The target is a DUF1093 domain-containing protein from Enterococcaceae. Its binding site combines a largely hydrophobic N-terminal helix with a strand and several loops bearing polar and charged side chains.

Target sequence: MKKLVGAIALLLLLFGGYKGYEYYDQTYKSQVAYAKVPEAVPPLTDTLDGSGEKVRGLKSYDYDLNFVTKDGKTIQLGYTISSENPTPFEPNSYVKAEVSQKRVTSGPTAIDENQVPEDVLTKLK

The starting design, an 82-residue minibinder with two helices joined by a loop: SEEDEKDLKEIIKLIKEVIKTNYEKAKEDKKEAEKEYNQFLKEGGKVNDFPGMSYDLVLEDITVHYFLKNIPQIAQVLLAFA

The predicted pose of the binder on its target:
């Protein structure tokens, strides 16, 4: 039993190290990606706080965007525009962001179509 | 063996305590994060400007942090009986 318990502890530590690295890589390691804003503008809704209560004076557009990296990977991520009077992204426009596998880390920022790499633009259209 | 059965029961007890403690710590940190986020919005903060990352990812970060903390702590319990 003692050798078996020791072996299990070692395997558990190796698993933990791997899962910790995997989470860090997926969550914090970001790269440049591009998305095409959908034609449909999401509904304008009340901004909710962490308790699910309306935040007075705040409204939101909740986007679900399909980002494409330069190497052709697709990553679907949410992004919320929130302010007292939010302006939605322009329908069918292009945005540039930095993303990890789990989140938008920077942006999204509107860009002209000619600023999207050709091979990425093909996948967005 | 009777000694092995006694050791196994103690290991299980200690593992349950580790998991419970980390679950409660995660719950407490999530409550604190909720209070901080609610105050941030009340003060005029924007959803995506919450320090560090989006609120949903802060909650996921707390969950994963305490889940991963179980691993070395359970390993320490196991090694005490090795």
């Amino acid at each position: 039993m003692k050798k078996l318990v020791g072996a299990i502890a070692l395997l558990l530590l190796l698993f933990g190290g791997y899962k910790g690295y995997e989470y860090y890589d997926q969550t914090y390691k970001s790269q440049v990606a591009y998305a095409k804003v959908p034609e449909a503008v999401p509904p304008l809704t009340d901004t909710l706080d962490g308790s699910g209560e309306k935040v007075r004076g705040l409204k939101s557009y909740d986007y679900d965007l399909n980002f494409v990296t330069k190497d052709g990977k697709t990553i679907q991520l949410g992004y919320t525009i929130s302010s007292e009077n939010p302006t939605p992204f322009e329908p069918n426009s292009y945005v540039k962001a930095e993303v990890s596998q789990k989140r938008v880390t920077s942006g999204p920022t509107a860009i002209d179509e000619n600023q999207v790499p050709e091979d990425v633009l093909t996948k967005l259209k | 063996s009777e000694e092995d059965e006694k050791d196994l029961k103690e290991i299980i007890k200690l593992i349950k305590e580790v998991i419970k403690t980390n679950y409660e710590k995660a719950k407490e940190d999530k409550k604190e994060a909720e209070k901080e986020y609610n105050q941030f919005l009340k003060e005029g903060g924007k959803v995506n400007d919450f320090p560090g990352m989006s609120y949903d990812l802060v909650l996921e970060d707390i969950t994963v942090h305490y889940f991963l903390k179980n691993i070395p702590q359970i390993a320490q319990v196991l090694l005490a009986f090795a």

All structures and binding effects here come from calculation rather than experiment. Each variant is made from, and compared with, the template, meaning the best design so far. Mutations are always in the binder, and target residues are marked as such.

What does Y55→T/L79→Y do to binding?

Prediction: A large loss. In the second helix, Y55 rests against target G50 and L79 against target A9. Neither replacement keeps a steady contact, and binder E34 also loses its hydrogen bond to target S51. These small target residues may need closely fitted partners.

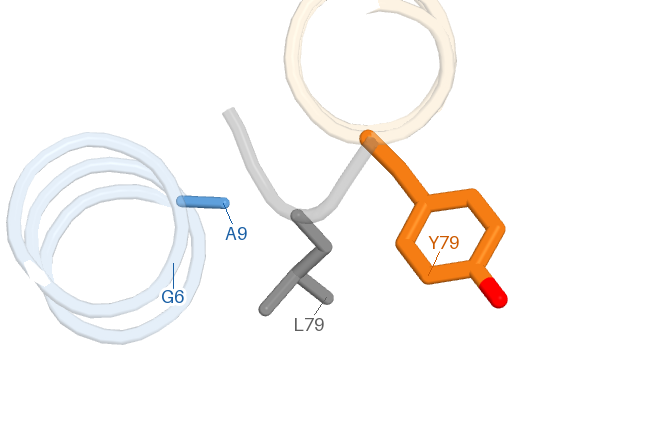
L79→Y beside target G6 and A9, with the old side chain gray, the new one orange and target residues blue. Each close-up shows one of several predicted models, with close polar atoms joined by dashes; the text counts only contacts that most of the models share.

How does L8→Y/L57→D fare?

Prediction: A gain, and this variant becomes the template. Position 8 grazes target M1 either way. L57 lies against target R103, whereas D57 adds a salt bridge and a backbone hydrogen bond to it. Binder D61 now pairs with that arginine too, so charge complementarity is the likely explanation.

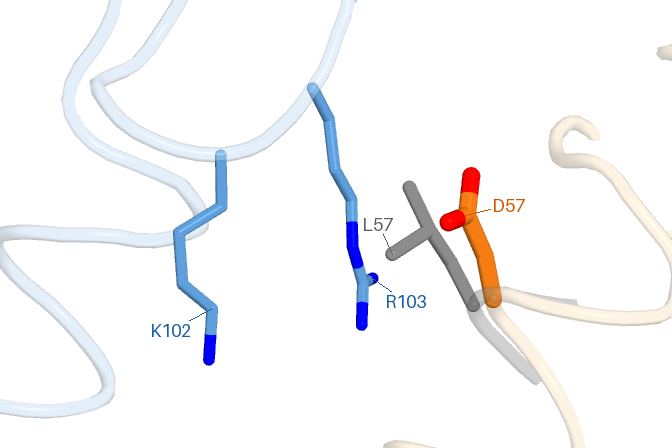
L57→D with target K102 and R103.

What follows from K13→R/K46→Q?

Prediction: Affinity is expected to stay about the same, and the template is kept. Position 13 has no lasting target contact, and Q46 in the loop only brushes target S82.

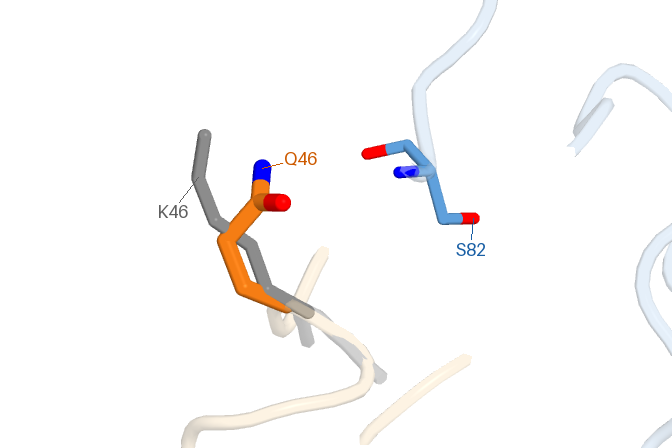
K46→Q near target S82.

What is the effect of I11→V/A82→V?

Prediction: Neutral, so neither is adopted. Position 11 is off the interface. The terminal valine sits more firmly against target K2 and V5, but binder D4 loses target M1 and binder L78 loses target I8, perhaps cancelling any benefit.

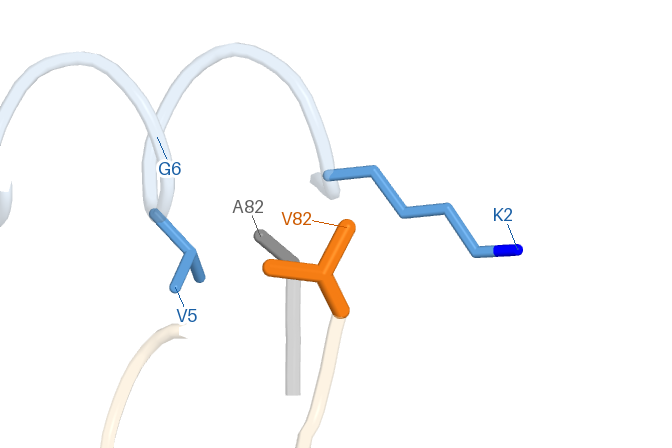
A82→V with target K2, V5 and G6.

How does D61→A/I74→L/L78→V compare with the template?

Prediction: A large loss, with no reliable binding arrangement. Alanine cannot make D61's hydrogen bonds to target Y23 and Y28 or its salt bridge to target R103. The other mutations reshape side chains that cover target V5, I8, A9 and L12. Either patch could be responsible.

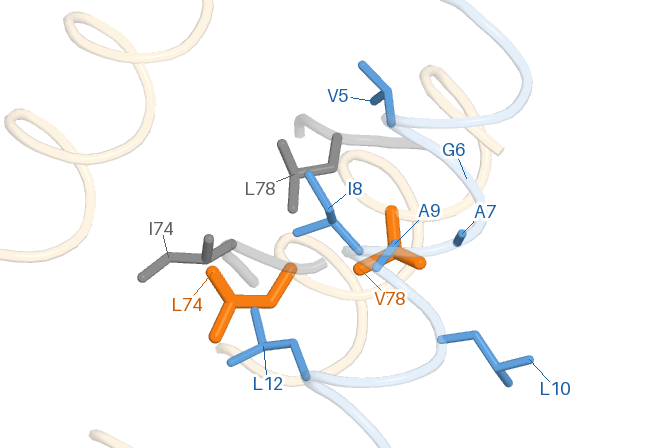
I74→L/L78→V overlaid on the template's pose, near target V5, I8, A9 and L12.

What happens with V47→S/Y55→H?

Prediction: The pair is expected to reduce affinity. S47 trades valine's packing against target T80 for hydrogen bonds to the backbone of target T80 and S82. However, H55 gives up target G50, and binder E34 lets go of target S51. The new bonds apparently do not compensate.

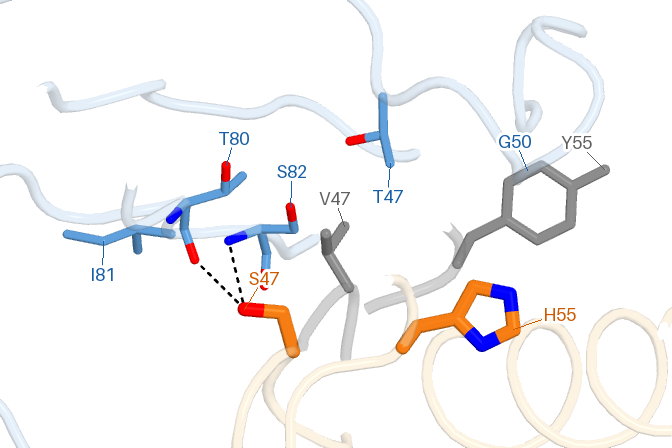
V47→S/Y55→H with target G50, T80 and S82.

Where does N38→I/L41→V/F81→Y lead?

Prediction: To a loss. In the first helix, N38 hydrogen-bonds to target G50 and S51, which isoleucine's side chain cannot do; it meets target V55 instead. Position 41 moves from target D49 and V55 to target L58, and binder E34 ends up near target D49, where like charges may repel. Position 81 stays peripheral.

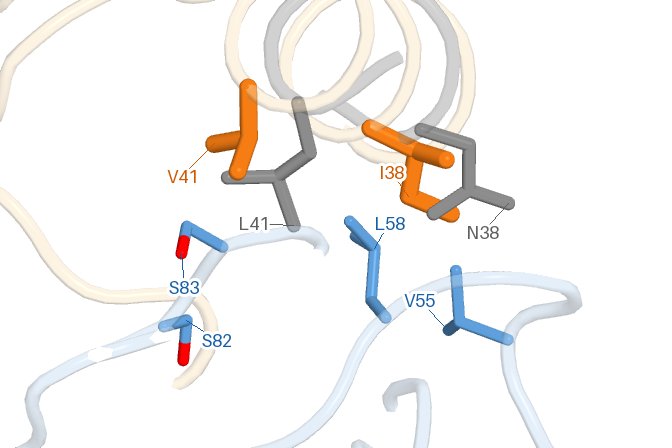
N38→I/L41→V near target V55 and L58, with the old binder overlaid on the new pose.

How does binding respond to Y37→H/I71→F?

Prediction: The mutations are computed to be strongly unfavorable, and the binder cannot be placed with confidence. In the template, Y37 covers target D49 and G50, while I71 nestles among target L12, F15 and G16. Histidine may be too small or phenylalanine too bulky.

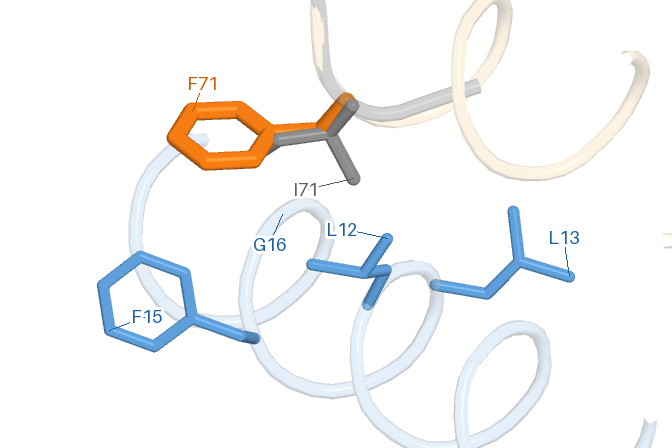
I71→F with target L12, L13, F15 and G16.

What comes of D4→E/E60→K?

Prediction: A loss. Position 4 keeps its contact with target M1. E60 leans on target Y23 and forms salt bridges with target K102 and R103, whereas K60 hardly reaches this patch. Putting a positive charge beside two others is the probable cost.

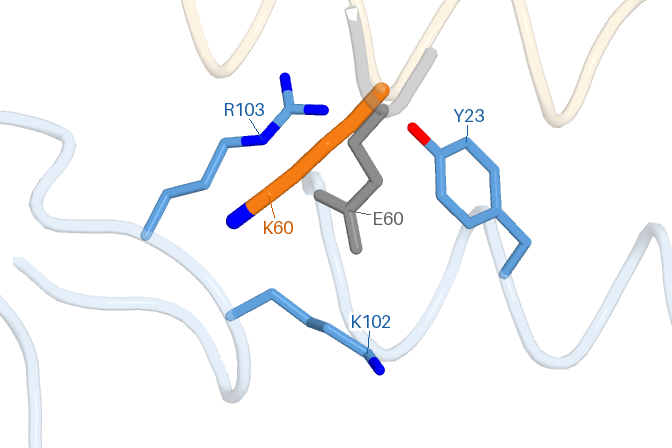
E60→K with target Y23, K102 and R103.

What about V64→M/A82→N?

Prediction: No appreciable change, so the template stands. Methionine meets target Y23 as valine did. N82 settles against target K2, while binder D4 and L78 lose touch with target M1 and I8, respectively.

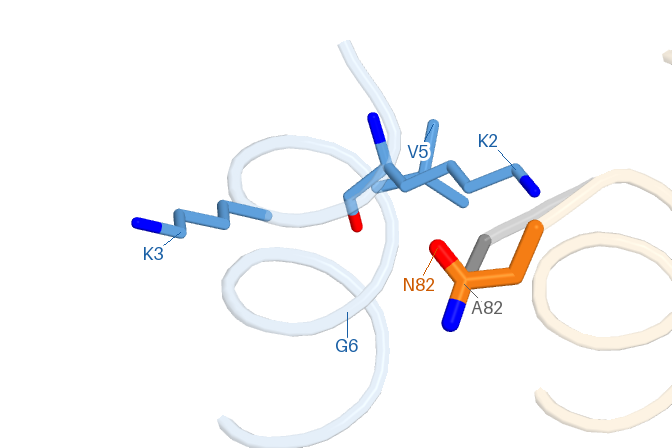
A82→N near target K2 and V5.

How does A26→L/H65→F perform?

Prediction: It is expected to enhance affinity, and both mutations enter the template. Neither position steadily touches the target before or after, so contacts do not explain the gain. Better packing within the binder is one possibility.

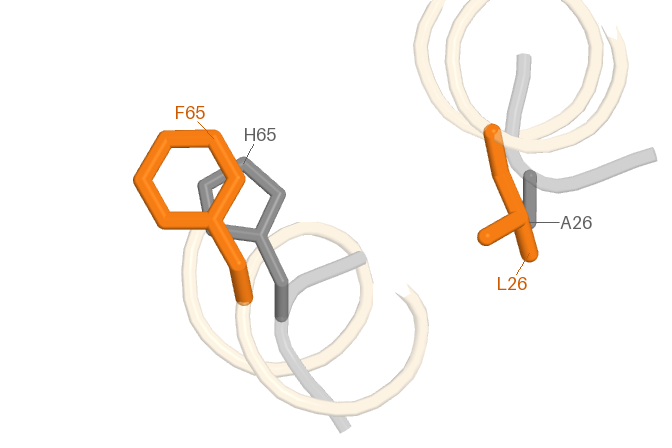
A26→L/H65→F, with no target residue close enough to draw.

What results from M53→G/Q76→L?

Prediction: Essentially no change, and neither is kept. M53 in the loop only skims target Y28 and R103, so glycine seems to forfeit little. Position 76 remains off the interface.

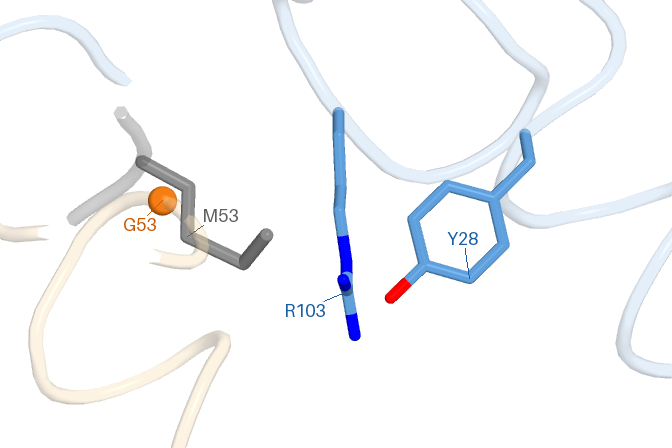
M53→G near target Y28 and R103.

How does N38→Y/V47→D/N48→D affect binding?

Prediction: A large loss. Y38 still touches target D49 but lacks asparagine's hydrogen bonds to target G50 and S51. V47 and N48 hold the target strand at Y79, T80 and S82, and neither aspartate stays there, perhaps because burying charge is costly.

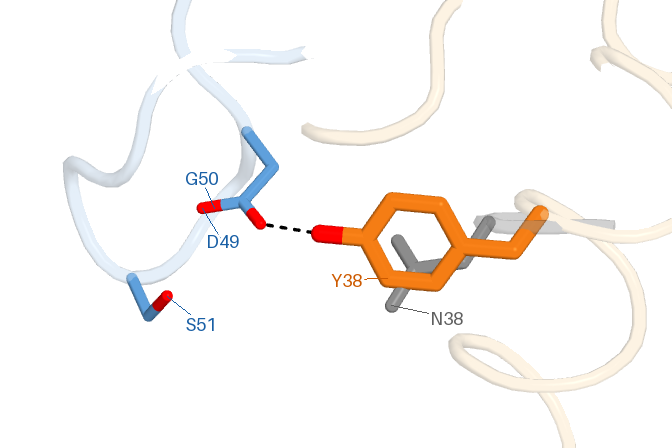
N38→Y with target D49, G50 and S51.

What does F40→Y/K46→Q/P72→L bring?

Prediction: A gain, and all three are carried forward. Contacts offer little explanation: position 40 makes none steadily, Q46 brushes target S82, and position 72 still grazes target L13. Replacing proline may stabilize the second helix, though no variant tests that alone.

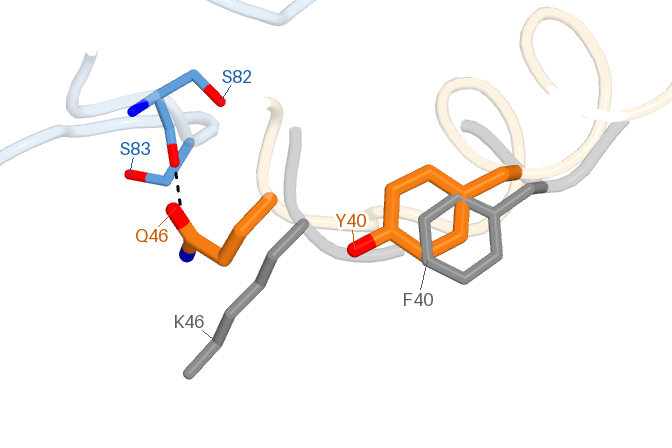
F40→Y/K46→Q near target S82 and S83.

How does V47→L/F67→Y turn out?

Prediction: Affinity is expected to fall sharply, and no dependable complex emerges. V47 fits against target T80 and S82, where leucine may be too long. F67 lightly touches target F15 and K19, and its added hydroxyl could also be to blame.

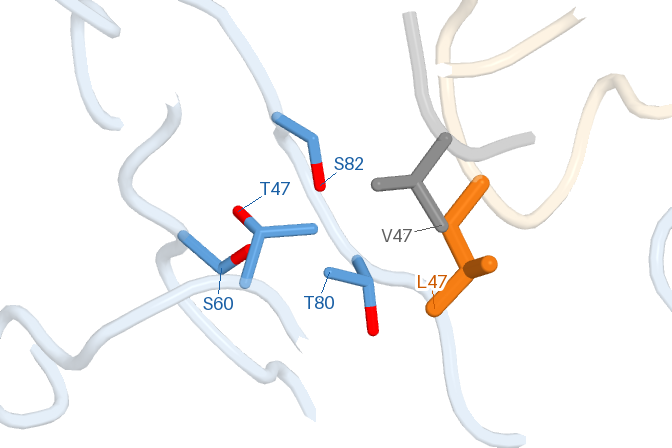
V47→L with target T80 and S82.

What is expected of D4→V/E60→M?

Prediction: A large loss, leaving the binder's placement uncertain. D4 had contacted target M1, and uncharged methionine cannot replace E60's salt bridges to target K102 and R103. As with E60→K, this suggests that the acid matters, although position 4 changes in both variants.

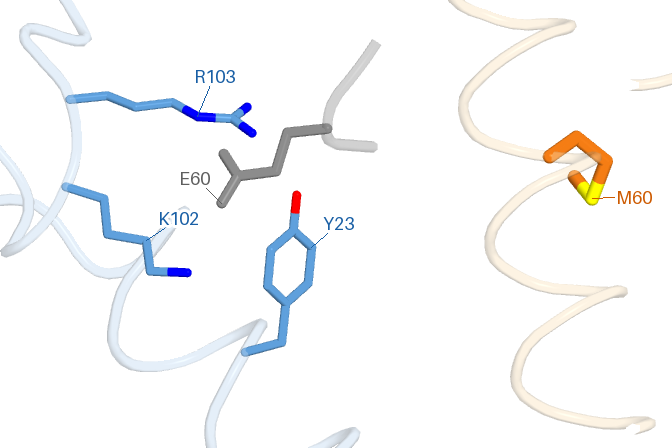
E60→M overlaid on the template's pose, near target Y23, K102 and R103.

Where does Q46→E/F67→Y leave the design?

Prediction: The pair is computed to be highly unfavorable, with no trustworthy binding mode. The light contacts of Q46 with target S82 and of F67 with target F15 and K19 hardly explain this. F67→Y now features in two large predicted losses, making it suspect without isolating it.

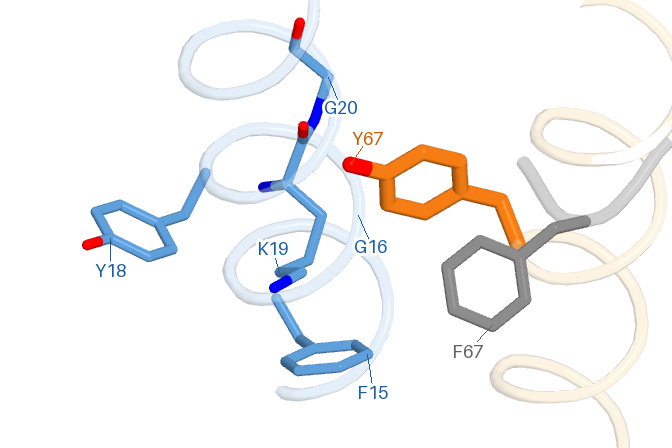
F67→Y overlaid on the template's pose, near target F15 and K19.

What is the outcome of Y8→L/Q46→K/D57→L?

Prediction: A loss. L8 loosens the contact with target M1, and position 46 still brushes target S82. L57 lies against target T27 and R103, but the salt bridges from binder positions 57 and 61 to that arginine vanish. This again points to charge pairing.

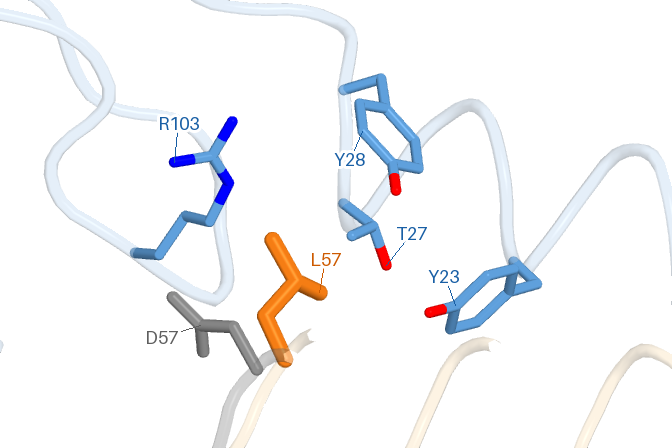
D57→L with target Y23, T27, Y28 and R103.

How does D57→P/L68→A/F81→N measure up?

Prediction: It is expected to reduce affinity greatly. P57 touches target R103 without the salt bridge or hydrogen bond, and may distort the helix. A68 loses leucine's contacts with target K19 and G20, while position 81 remains marginal.

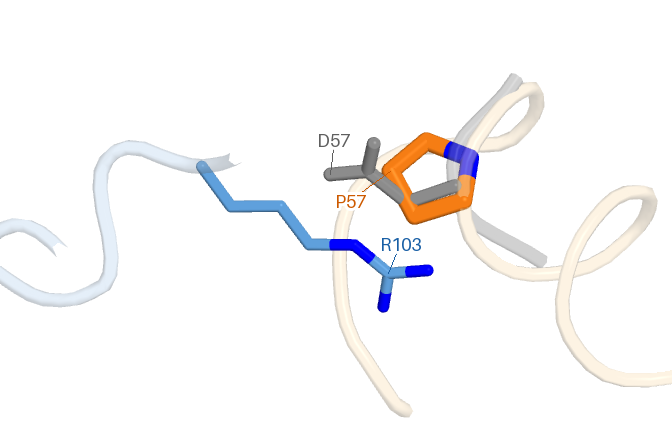
D57→P beside target R103.

The best design overall carries L8→Y/A26→L/F40→Y/K46→Q/L57→D/H65→F/P72→L. It shows a large predicted gain over the start, and its interface is modelled with confidence.

Final sequence: SEEDEKDYKEIIKLIKEVIKTNYEKLKEDKKEAEKEYNQYLKEGGQVNDFPGMSYDDVLEDITVFYFLKNILQIAQVLLAFA

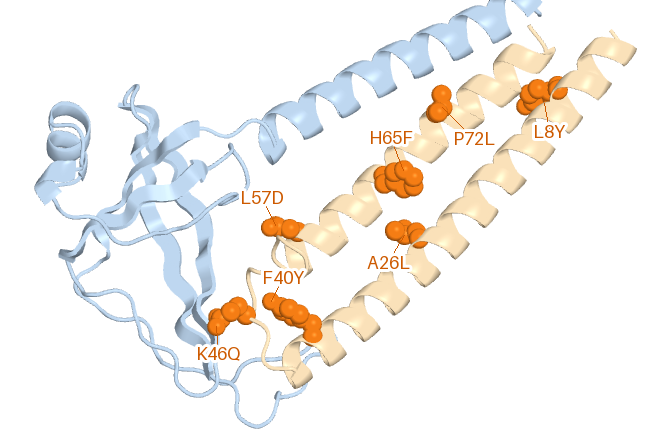
The final complex, with the target pale blue, the binder pale orange and side chains that differ from the start as orange spheres.

The predictions favor acidic side chains at binder positions 57, 60 and 61, facing target K102 and R103, with D61 also hydrogen-bonding to target Y23 and Y28. Along the target's helix, they favor a fitted aliphatic stripe of binder V64, L68, I71, I74, A75, L78 and L79, though methionine appears tolerated at 64.

At the target loop from D49 to S51, the preferred binder partners are hydrogen-bonding E34 and N38, aromatic Y37 and Y55, and aliphatic L41. The target strand is held by the binder's compact V47 and neutral, polar N48. Binder L26, Y40, F65 and L72 accompany predicted gains with little direct contact, possibly by supporting the fold.

Because the mutations come in groups, individual blame is tentative. Even so, the predictions argue against neutralizing or reversing the acidic cluster, removing N38's hydrogen bonds, shrinking Y55 or L68, putting acids at binder positions 46 to 48, reshaping the stripe from 71 to 79, or placing tyrosine at 67.